An aspartate in a loop near the N terminus of the bacterial glycine cleavage system H protein marked the site addressed here: a tyrosine, a proline and a lysine from the starting nanobody all converged on it. Every structure and binding outcome below was computed, not measured.

Target sequence: MKFTDSHEWIEIESNQTGIVGVSIFAQKELGDVVYVELPTIGKQVNEGQEVAVLESTKAAADVYSPVSGTIIAVNEMLNKAPELINQSPEKDGWIFKIGLSNPAELDLLMDSTEYQAMLNGA

Starting nanobody: EVQLVESGGGLVQPGRSLTLSCAASGSTLSGYYVGWYRQAPGKQRELVAAIVAEFPRYADSVKGRFTISRDNAKNSIYLQMNSLRPEDTALYYCARPGDSRPGKKYWGQGTQVTVSS

The two are predicted to dock like this:
């Protein structure tokens, strides 16, 4: 699992497909998620591009893509149960899947140790 | 307010070097994932180098030529750019993560680097 500085995570599946969500830290800071604006399947996105919106009782916040690629799936359960992002942010609360167009971009991301060091040092 | 101010850009010939600086005020850079990004005309902004704690990382296109460093006492990060190429021509920005999650990043206004004969 790799992390962005904006608190998205990506987990790679076996065929250069990545699963993307927000970290445990991110959902705690955001609060209770009440709505998710999911991206359109087939959309091409660049690394760092806004791809989804989370709306909580406190704020709305963008979800940025960790990598460049094409959106290949979305978690449609979030239409009915957006609280999955709070309850299971790093598992069932995944938001979208992306087919990577530039796997080298993963080398710019943080591993879990580096991400935890950033959270503790901030 | 958090402010980031880039400096050190300019017009240089291929093969020359530049050092970019990013000074922060209103908040510390220490402990954050802080990065240098660039945007060439007609292209998307891309991350070229970043540092978290003492660990730098680089895009493949600049690896071995660029070095990122941080000076916590000056609340600044630097990008040493060696062996500059015309393809490095871009507006260079530094960025720091927002304080709230999810929050927008703090960006500087950018400093122009032009590599041309």
């Amino acid at each position: 699992m790799k992390f962005t500085d904006s608190h998205e995570w990506i987990e790679i599946e076996s065929n250069q497909t990545g699963i993307v969500g927000v970290s445990i830290f991110a959902q705690k800071e955001l609060g209770d998620v009440v709505y998710v604006e999911l991206p359109t399947i087939g959309k091409q996105v660049n690394e760092g591009q806004e791809v989804a919106v989370l709306e909580s009782t406190k704020a709305a916040a963008d979800v940025y893509s960790p990598v460049s690629g094409t959106i290949i799936a979305v978690n449609e359960m979030l239409n009915k149960a957006p609280e999955l992002i709070n309850q299971s942010p790093e598992k069932d609360g995944w938001i979208f899947k992306i087919g990577l167009s530039n796997p080298a971009e993963l080398d710019l991301l943080m591993d879990s140790t580096e991400y935890q060091a950033m959270l503790n040092g901030a | 307010e958090v402010q980031l101010v880039e400096s050190g850009g300019g017009l240089v010939q291929p093969g020359r070097s530049l050092t970019l600086s990013c000074a922060a005020s209103g908040s510390t850079l220490s402990g954050y994932y802080v990065g240098w990004y660039r945007q060439a005309p007609g292209k998307q902004r891309e991350l070229v180098a970043a540092i978290v704690a003492e660990f730098p990382r680089y895009a493949d296109s600049v690896k071995g030529r660029f070095t990122i460093s941080r000076d916590n006492a000056k609340n600044s990060i630097y990008l040493q750019m060696n062996s500059l190429r015309p393809e490095d021509t871009a507006l260079y920005y530094c960025a720091r993560p927002g304080d709230s999650r999810p929050g927008k990043k703090y960006w500087g206004q950018g400093t122009q680097v032009t590599v041309s004969s």

Numbering runs sequentially along each chain, without an antibody scheme. Besides that aspartate, Asp5, the target offered a stretch from Asp107 to Met118, met by the binder's CDR1, CDR2 and framework, and a surface around His7, Phe25, Ala26 and Glu29, met by CDR3. Each design made one change to the working design, the best sequence up to that point.

## Design 1: Y33N

Adding Y33N to the binder's CDR1 was predicted to make binding much weaker. Tyr33 had rested against target Asp5 and Met110 and hydrogen-bonded to the backbone of Leu108. With asparagine, no reliable binding pose emerged, probably because the short amide could not span these parts of the target.

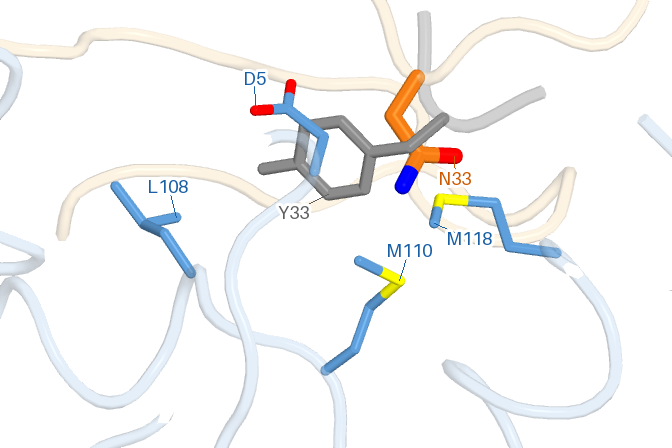
Y33N is shown with the old side chain in gray, the new one in orange, and target Asp5, Leu108, Met110 and Met118 in blue. Each close-up shows one of several predicted models, with close polar atoms joined by dashes; the text goes by what most predictions agree on, which may be fewer bonds.

## Design 2: R57M

With R57M in CDR2, the modelled complex was likely looser than with the working design. Arg57 had formed a salt bridge with target Glu114 and hydrogen bonds to the backbone of Leu108 and Leu109. Methionine kept only the packing against Leu108, suggesting that arginine's charged, hydrogen-bonding tip mattered.

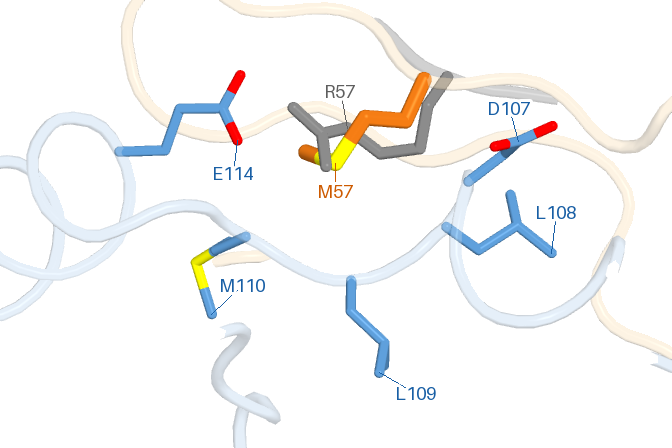
R57M is shown beside target Leu108, Leu109 and Glu114.

## Design 3: P97Y

If tested, P97Y in CDR3 was expected to come out far behind the working design. Pro97 had sat against target Asp5, and the tyrosine variant could not be placed with confidence. A large ring may have crowded this spot, or the loop may have needed proline's rigidity.

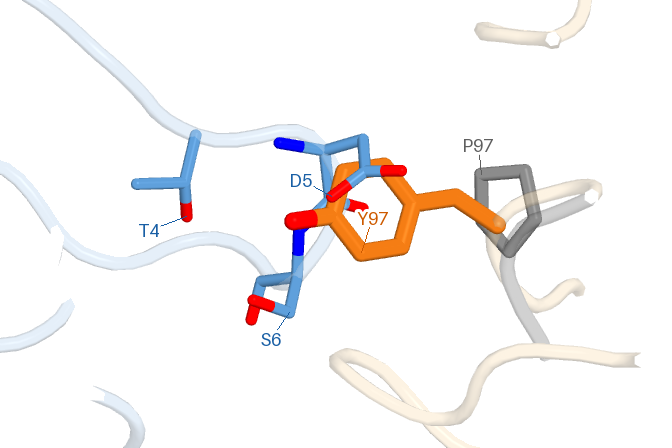
P97Y is laid onto the earlier design's pose, near target Thr4, Asp5 and Ser6.

## Design 4: P97H

Variant P97H, at the same position, showed a large loss in computed affinity. Histidine could in principle hydrogen-bond to target Asp5, but no dependable pose replaced proline's packing there. Together with the tyrosine result, this pointed to a need for a compact or rigid residue.

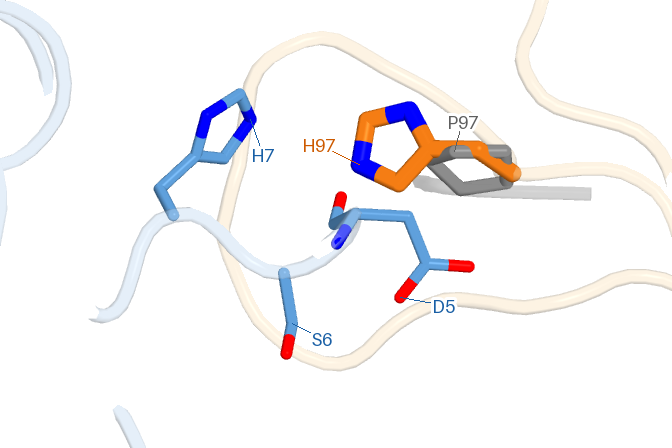
P97H is shown with target Asp5, Ser6 and His7.

## Design 5: K105A

Putting K105A into CDR3 was predicted to weaken binding greatly. Lys105 had made a salt bridge with target Asp5, and alanine, which has neither the charge nor the reach, left the binder's placement uncertain. The charge pair probably helped anchor the loop.

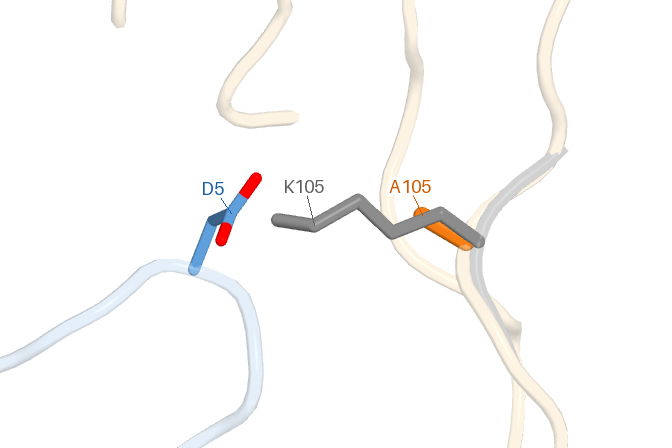
K105A is overlaid on the earlier design's pose, next to target Asp5.

## Design 6: G31E

The complex bearing G31E in CDR1 was modelled as much looser. Gly31 had only grazed target Met118 and Gly121, yet glutamate gave no trustworthy pose. Such faint contacts did not explain the result, though glycine's small size or backbone freedom may have mattered.

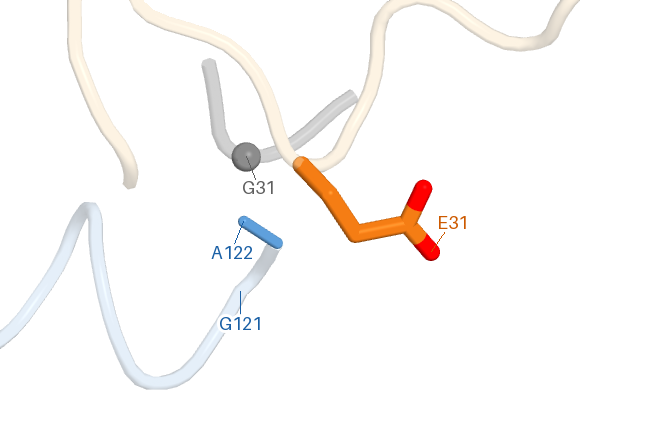
G31E is shown near target Gly121 and Ala122.

## Design 7: Y33W

Y33W, in CDR1, was expected to fall far behind the working design. Tryptophan is aromatic too, but bulkier, and it lacks the hydroxyl with which tyrosine could bond to the backbone of target Leu108. Its pose was unresolved, as with asparagine, suggesting that the space by target Asp5 and Met110 suited tyrosine specifically.

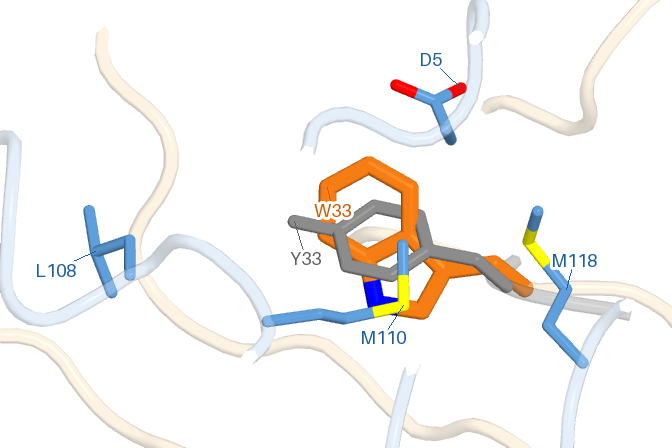
Y33W is shown among target Asp5, Leu108, Met110 and Met118.

## Design 8: R57S

Variant R57S, in CDR2, brought a large loss in predicted affinity. No convincing complex formed in the model. Serine was presumably too short to keep either arginine's salt bridge with target Glu114 or the contact with Leu108 that methionine had preserved.

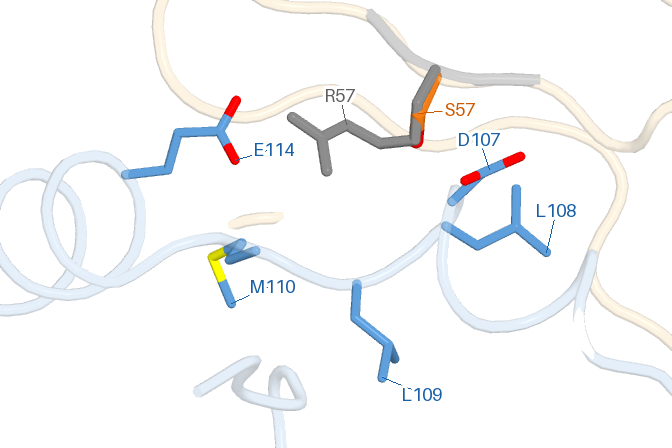
R57S is laid onto the earlier design's pose, with target Leu108, Leu109 and Glu114.

## Design 9: P102N

Introducing P102N into CDR3 was predicted to make binding weaker. Pro102 had nestled against target Leu30 and Ala61, whereas the asparagine variant had no well-defined pose. A polar amide was likely a poorer partner for those nonpolar side chains, and it may also have loosened the loop.

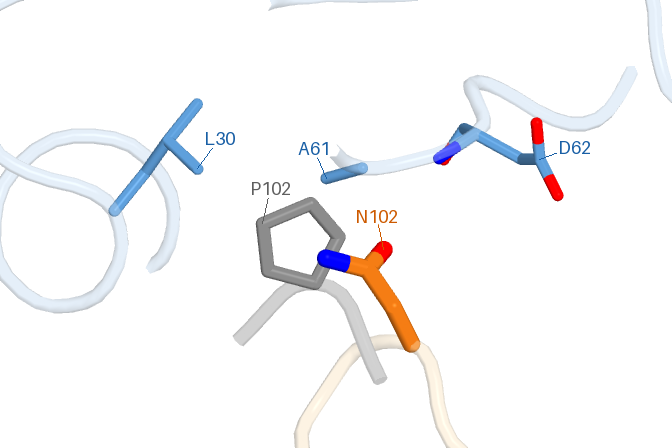
P102N is shown with target Leu30, Ala61 and Asp62.

## Design 10: V52L

With V52L in CDR2, the computed complex was likely much looser. Val52 had lain against target Met110 and Met118. Leucine is also hydrophobic, yet the binder could not be positioned reliably, so the extra length or different branching probably spoiled the fit.

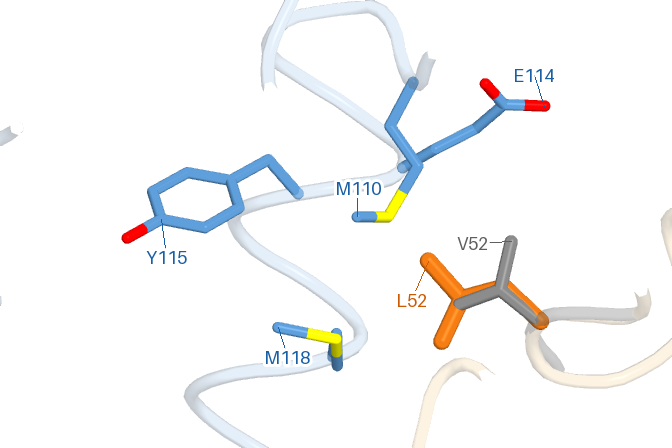
V52L is superimposed on the earlier design's pose, by target Met110, Glu114, Tyr115 and Met118.

## Design 11: V52D

If tested, V52D was expected to trail the working design by a wide margin. Valine's contacts with the target methionines gave way to an uncertain pose. Aspartate is close to valine in size, but its charge would plausibly be unwelcome on that greasy patch and near target Glu114.

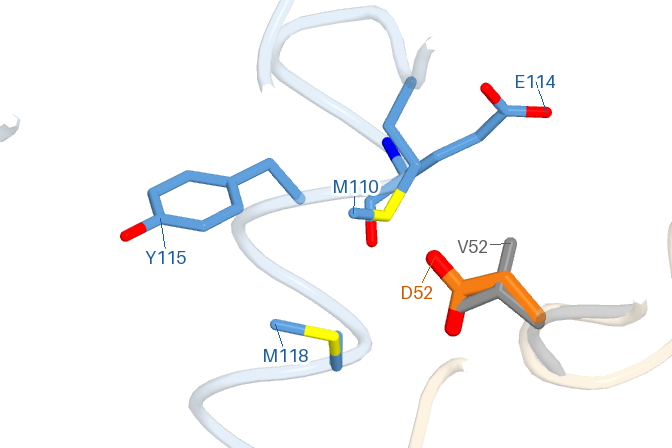
V52D is laid onto the earlier design's pose, by target Met110, Glu114, Tyr115 and Met118.

## Design 12: R57Y

Variant R57Y showed a steep drop in computed affinity. Tyrosine could not reproduce arginine's salt bridge with target Glu114, and no credible pose was found. Its stiff ring may also have been unable to lie along target Leu108 as the flexible arginine and methionine had.

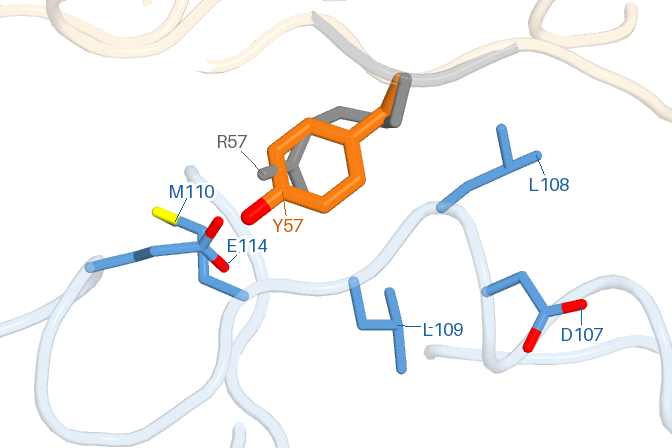
R57Y is overlaid on the earlier design's pose, with target Leu108, Leu109 and Glu114.

## Design 13: R101T

Adding R101T to CDR3 was predicted to leave binding about the same. Arg101 had formed a salt bridge with target Glu8 and had both touched Ser6 and hydrogen-bonded to its backbone. Threonine gave these up but kept the packing against target His7, Phe25, Ala26 and Glu29. Arginine's polar contacts thus seemed to offer little net benefit. The starting sequence remained the working design.

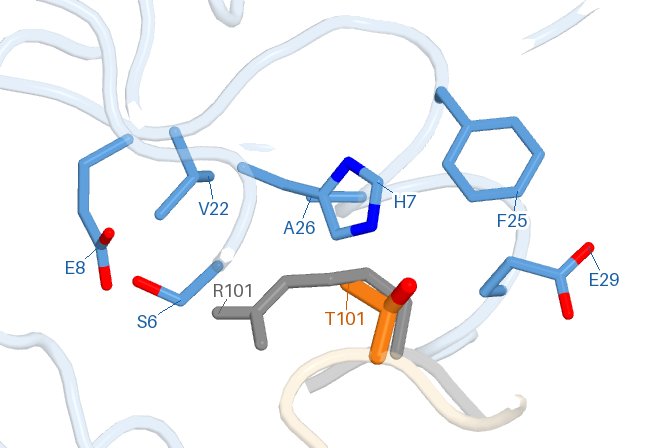
R101T is shown with target Ser6, His7, Glu8, Phe25, Ala26 and Glu29.

## Design 14: R101V

The complex bearing R101V was modelled as much tighter than with the working design. Valine shed arginine's links to target Ser6 and Glu8 and, like threonine, met His7, Phe25, Ala26 and Glu29. It has nearly threonine's shape, with a methyl in place of the hydroxyl, so the gain probably came from filling this spot without stripping water from a polar group. R101V was carried forward.

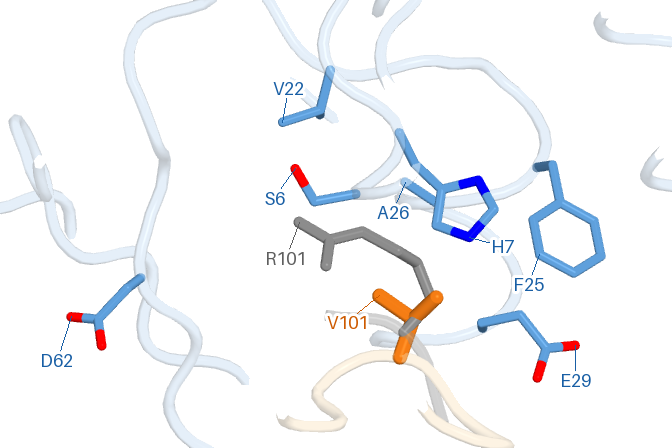
R101V is shown with target His7, Val22, Phe25, Ala26 and Glu29.

## Design 15: Y58F

If tested, Y58F in CDR2 was expected to come out ahead of the new working design. Tyrosine and phenylalanine each only brushed target Leu108, so the contacts did not reveal why removing the hydroxyl helped. The working design now carried both R101V and Y58F.

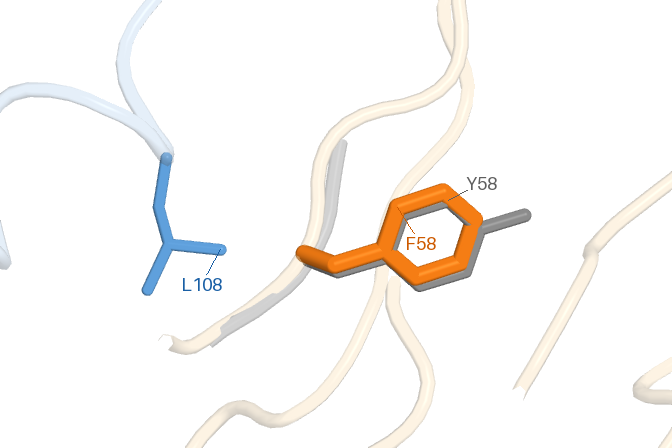
Y58F is shown beside target Leu108.

## Design 16: Y32I

Variant Y32I, in CDR1, gave a large loss in predicted affinity. In the working design Tyr32 had lightly touched target Met118, while isoleucine skimmed Gly121 and Ala122. Elsewhere, binder Tyr33 and Val52 gained packing against target Met118, and binder Arg57 gained a hydrogen bond to the backbone of target Leu108, but Tyr33 lost its own bond to that backbone. Tyr32 may therefore have served to hold its neighbor in position.

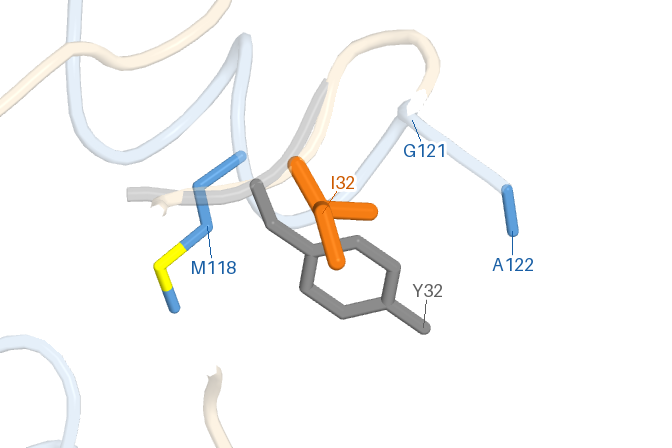
Y32I is shown near target Met118, Gly121 and Ala122.

## Design 17: S30D

Placing S30D in CDR1 was predicted to make binding essentially no different. Ser30 had no lasting contact with the target, and aspartate only just reached target Gly121. The position seemed too peripheral to matter, and the change was not kept.

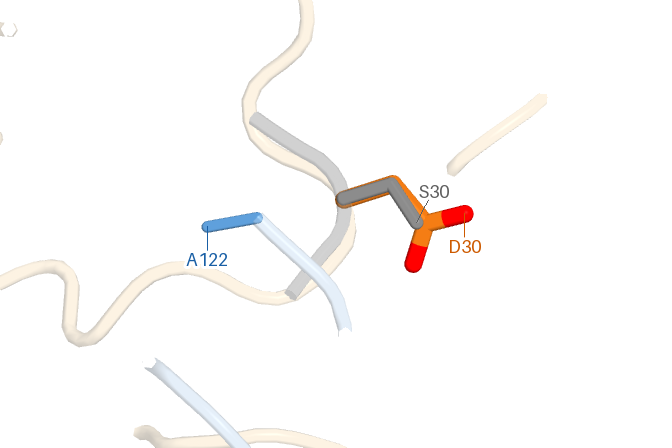
S30D is shown near target Ala122.

## Design 18: V52S

With V52S in CDR2, the modelled complex was likely far looser. In the working design Val52 had pressed against target Met110 and Glu114, and serine left no settled pose. Since larger, charged and smaller polar replacements had all fared badly, both valine's shape and its nonpolar character appeared to count.

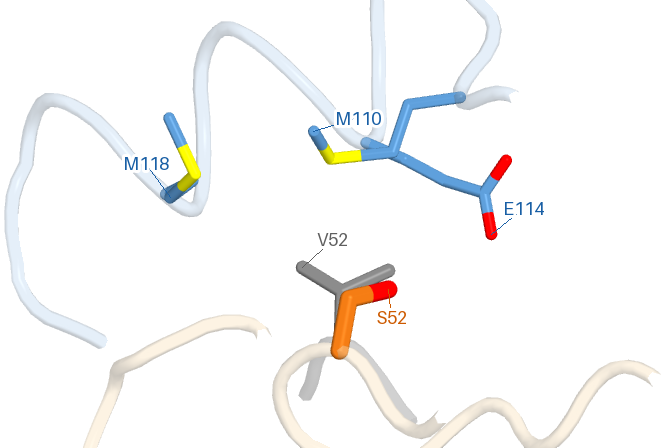
V52S is shown with target Met110, Glu114 and Met118.

## Design 19: V101K

V101K, in CDR3, was expected to finish behind the working design. Lysine kept valine's packing against target His7 and Ala26 but not Glu29, and added a salt bridge with Glu8 and hydrogen bonds to the backbone of Ser6 and Asp62. As with arginine, these bonds may not have repaid the cost of confining a long, charged side chain. Valine stayed.

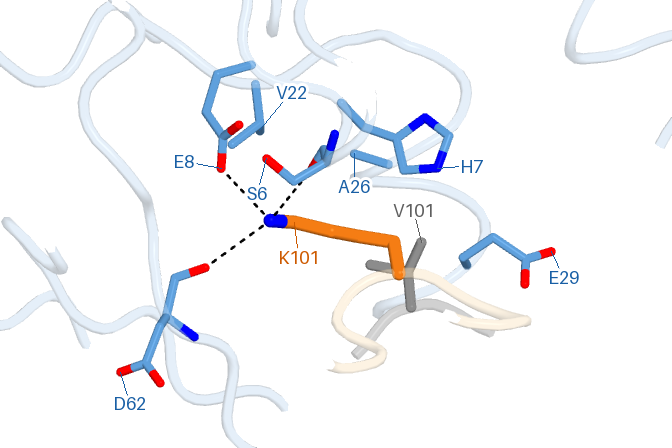
V101K is shown with target Ser6, His7, Glu8, Ala26, Glu29 and Asp62.

## The final design

The best design overall combined R101V and Y58F. It had a confidently modelled interface and was predicted to bind far better than the starting nanobody.

Final sequence: EVQLVESGGGLVQPGRSLTLSCAASGSTLSGYYVGWYRQAPGKQRELVAAIVAEFPRFADSVKGRFTISRDNAKNSIYLQMNSLRPEDTALYYCARPGDSVPGKKYWGQGTQVTVSS

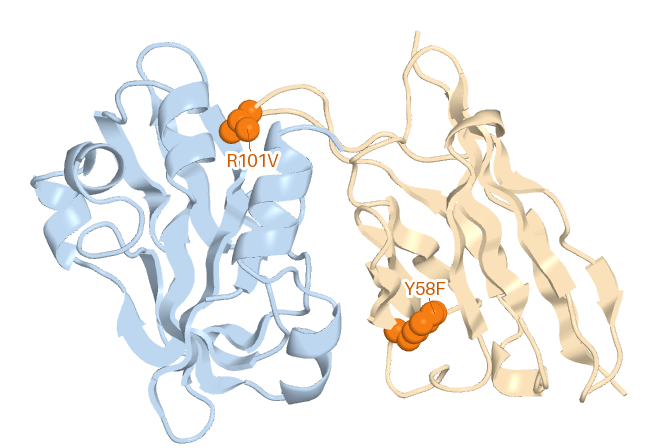
The final complex is shown with the target in pale blue, the binder in pale orange, and the side chains changed by R101V and Y58F as orange spheres.

## What the target wanted

The predictions favored keeping binder Tyr33, Pro97 and Lys105 around target Asp5: a ring able to hydrogen-bond to the target backbone, a compact rigid residue and a positive charge. Along target Leu108 to Glu114, they favored a small, branched hydrophobe at binder position 52 and arginine at 57, with its reach, charge and backbone bonding. In CDR3, they preferred nonpolar Val101 against target His7, Ala26 and Glu29, followed by Pro102, which finally lay against target Ala59, Ala60 and Ala61. Phenylalanine was preferred to tyrosine at binder position 58, for no evident structural reason.

The predictions argued against larger rings at binder positions 33 and 97, added length or polarity at 52, loss of the charge at 57 or 105, and asparagine at 33 or 102. Even the lightly engaged Gly31 and Tyr32 did not tolerate the changes tried. Above all, they favored judging each charge by its setting: the binder's salt bridges to target Asp5 and Glu114 appeared worth keeping, whereas at position 101 a small hydrophobe did better than either side chain that paired with target Glu8.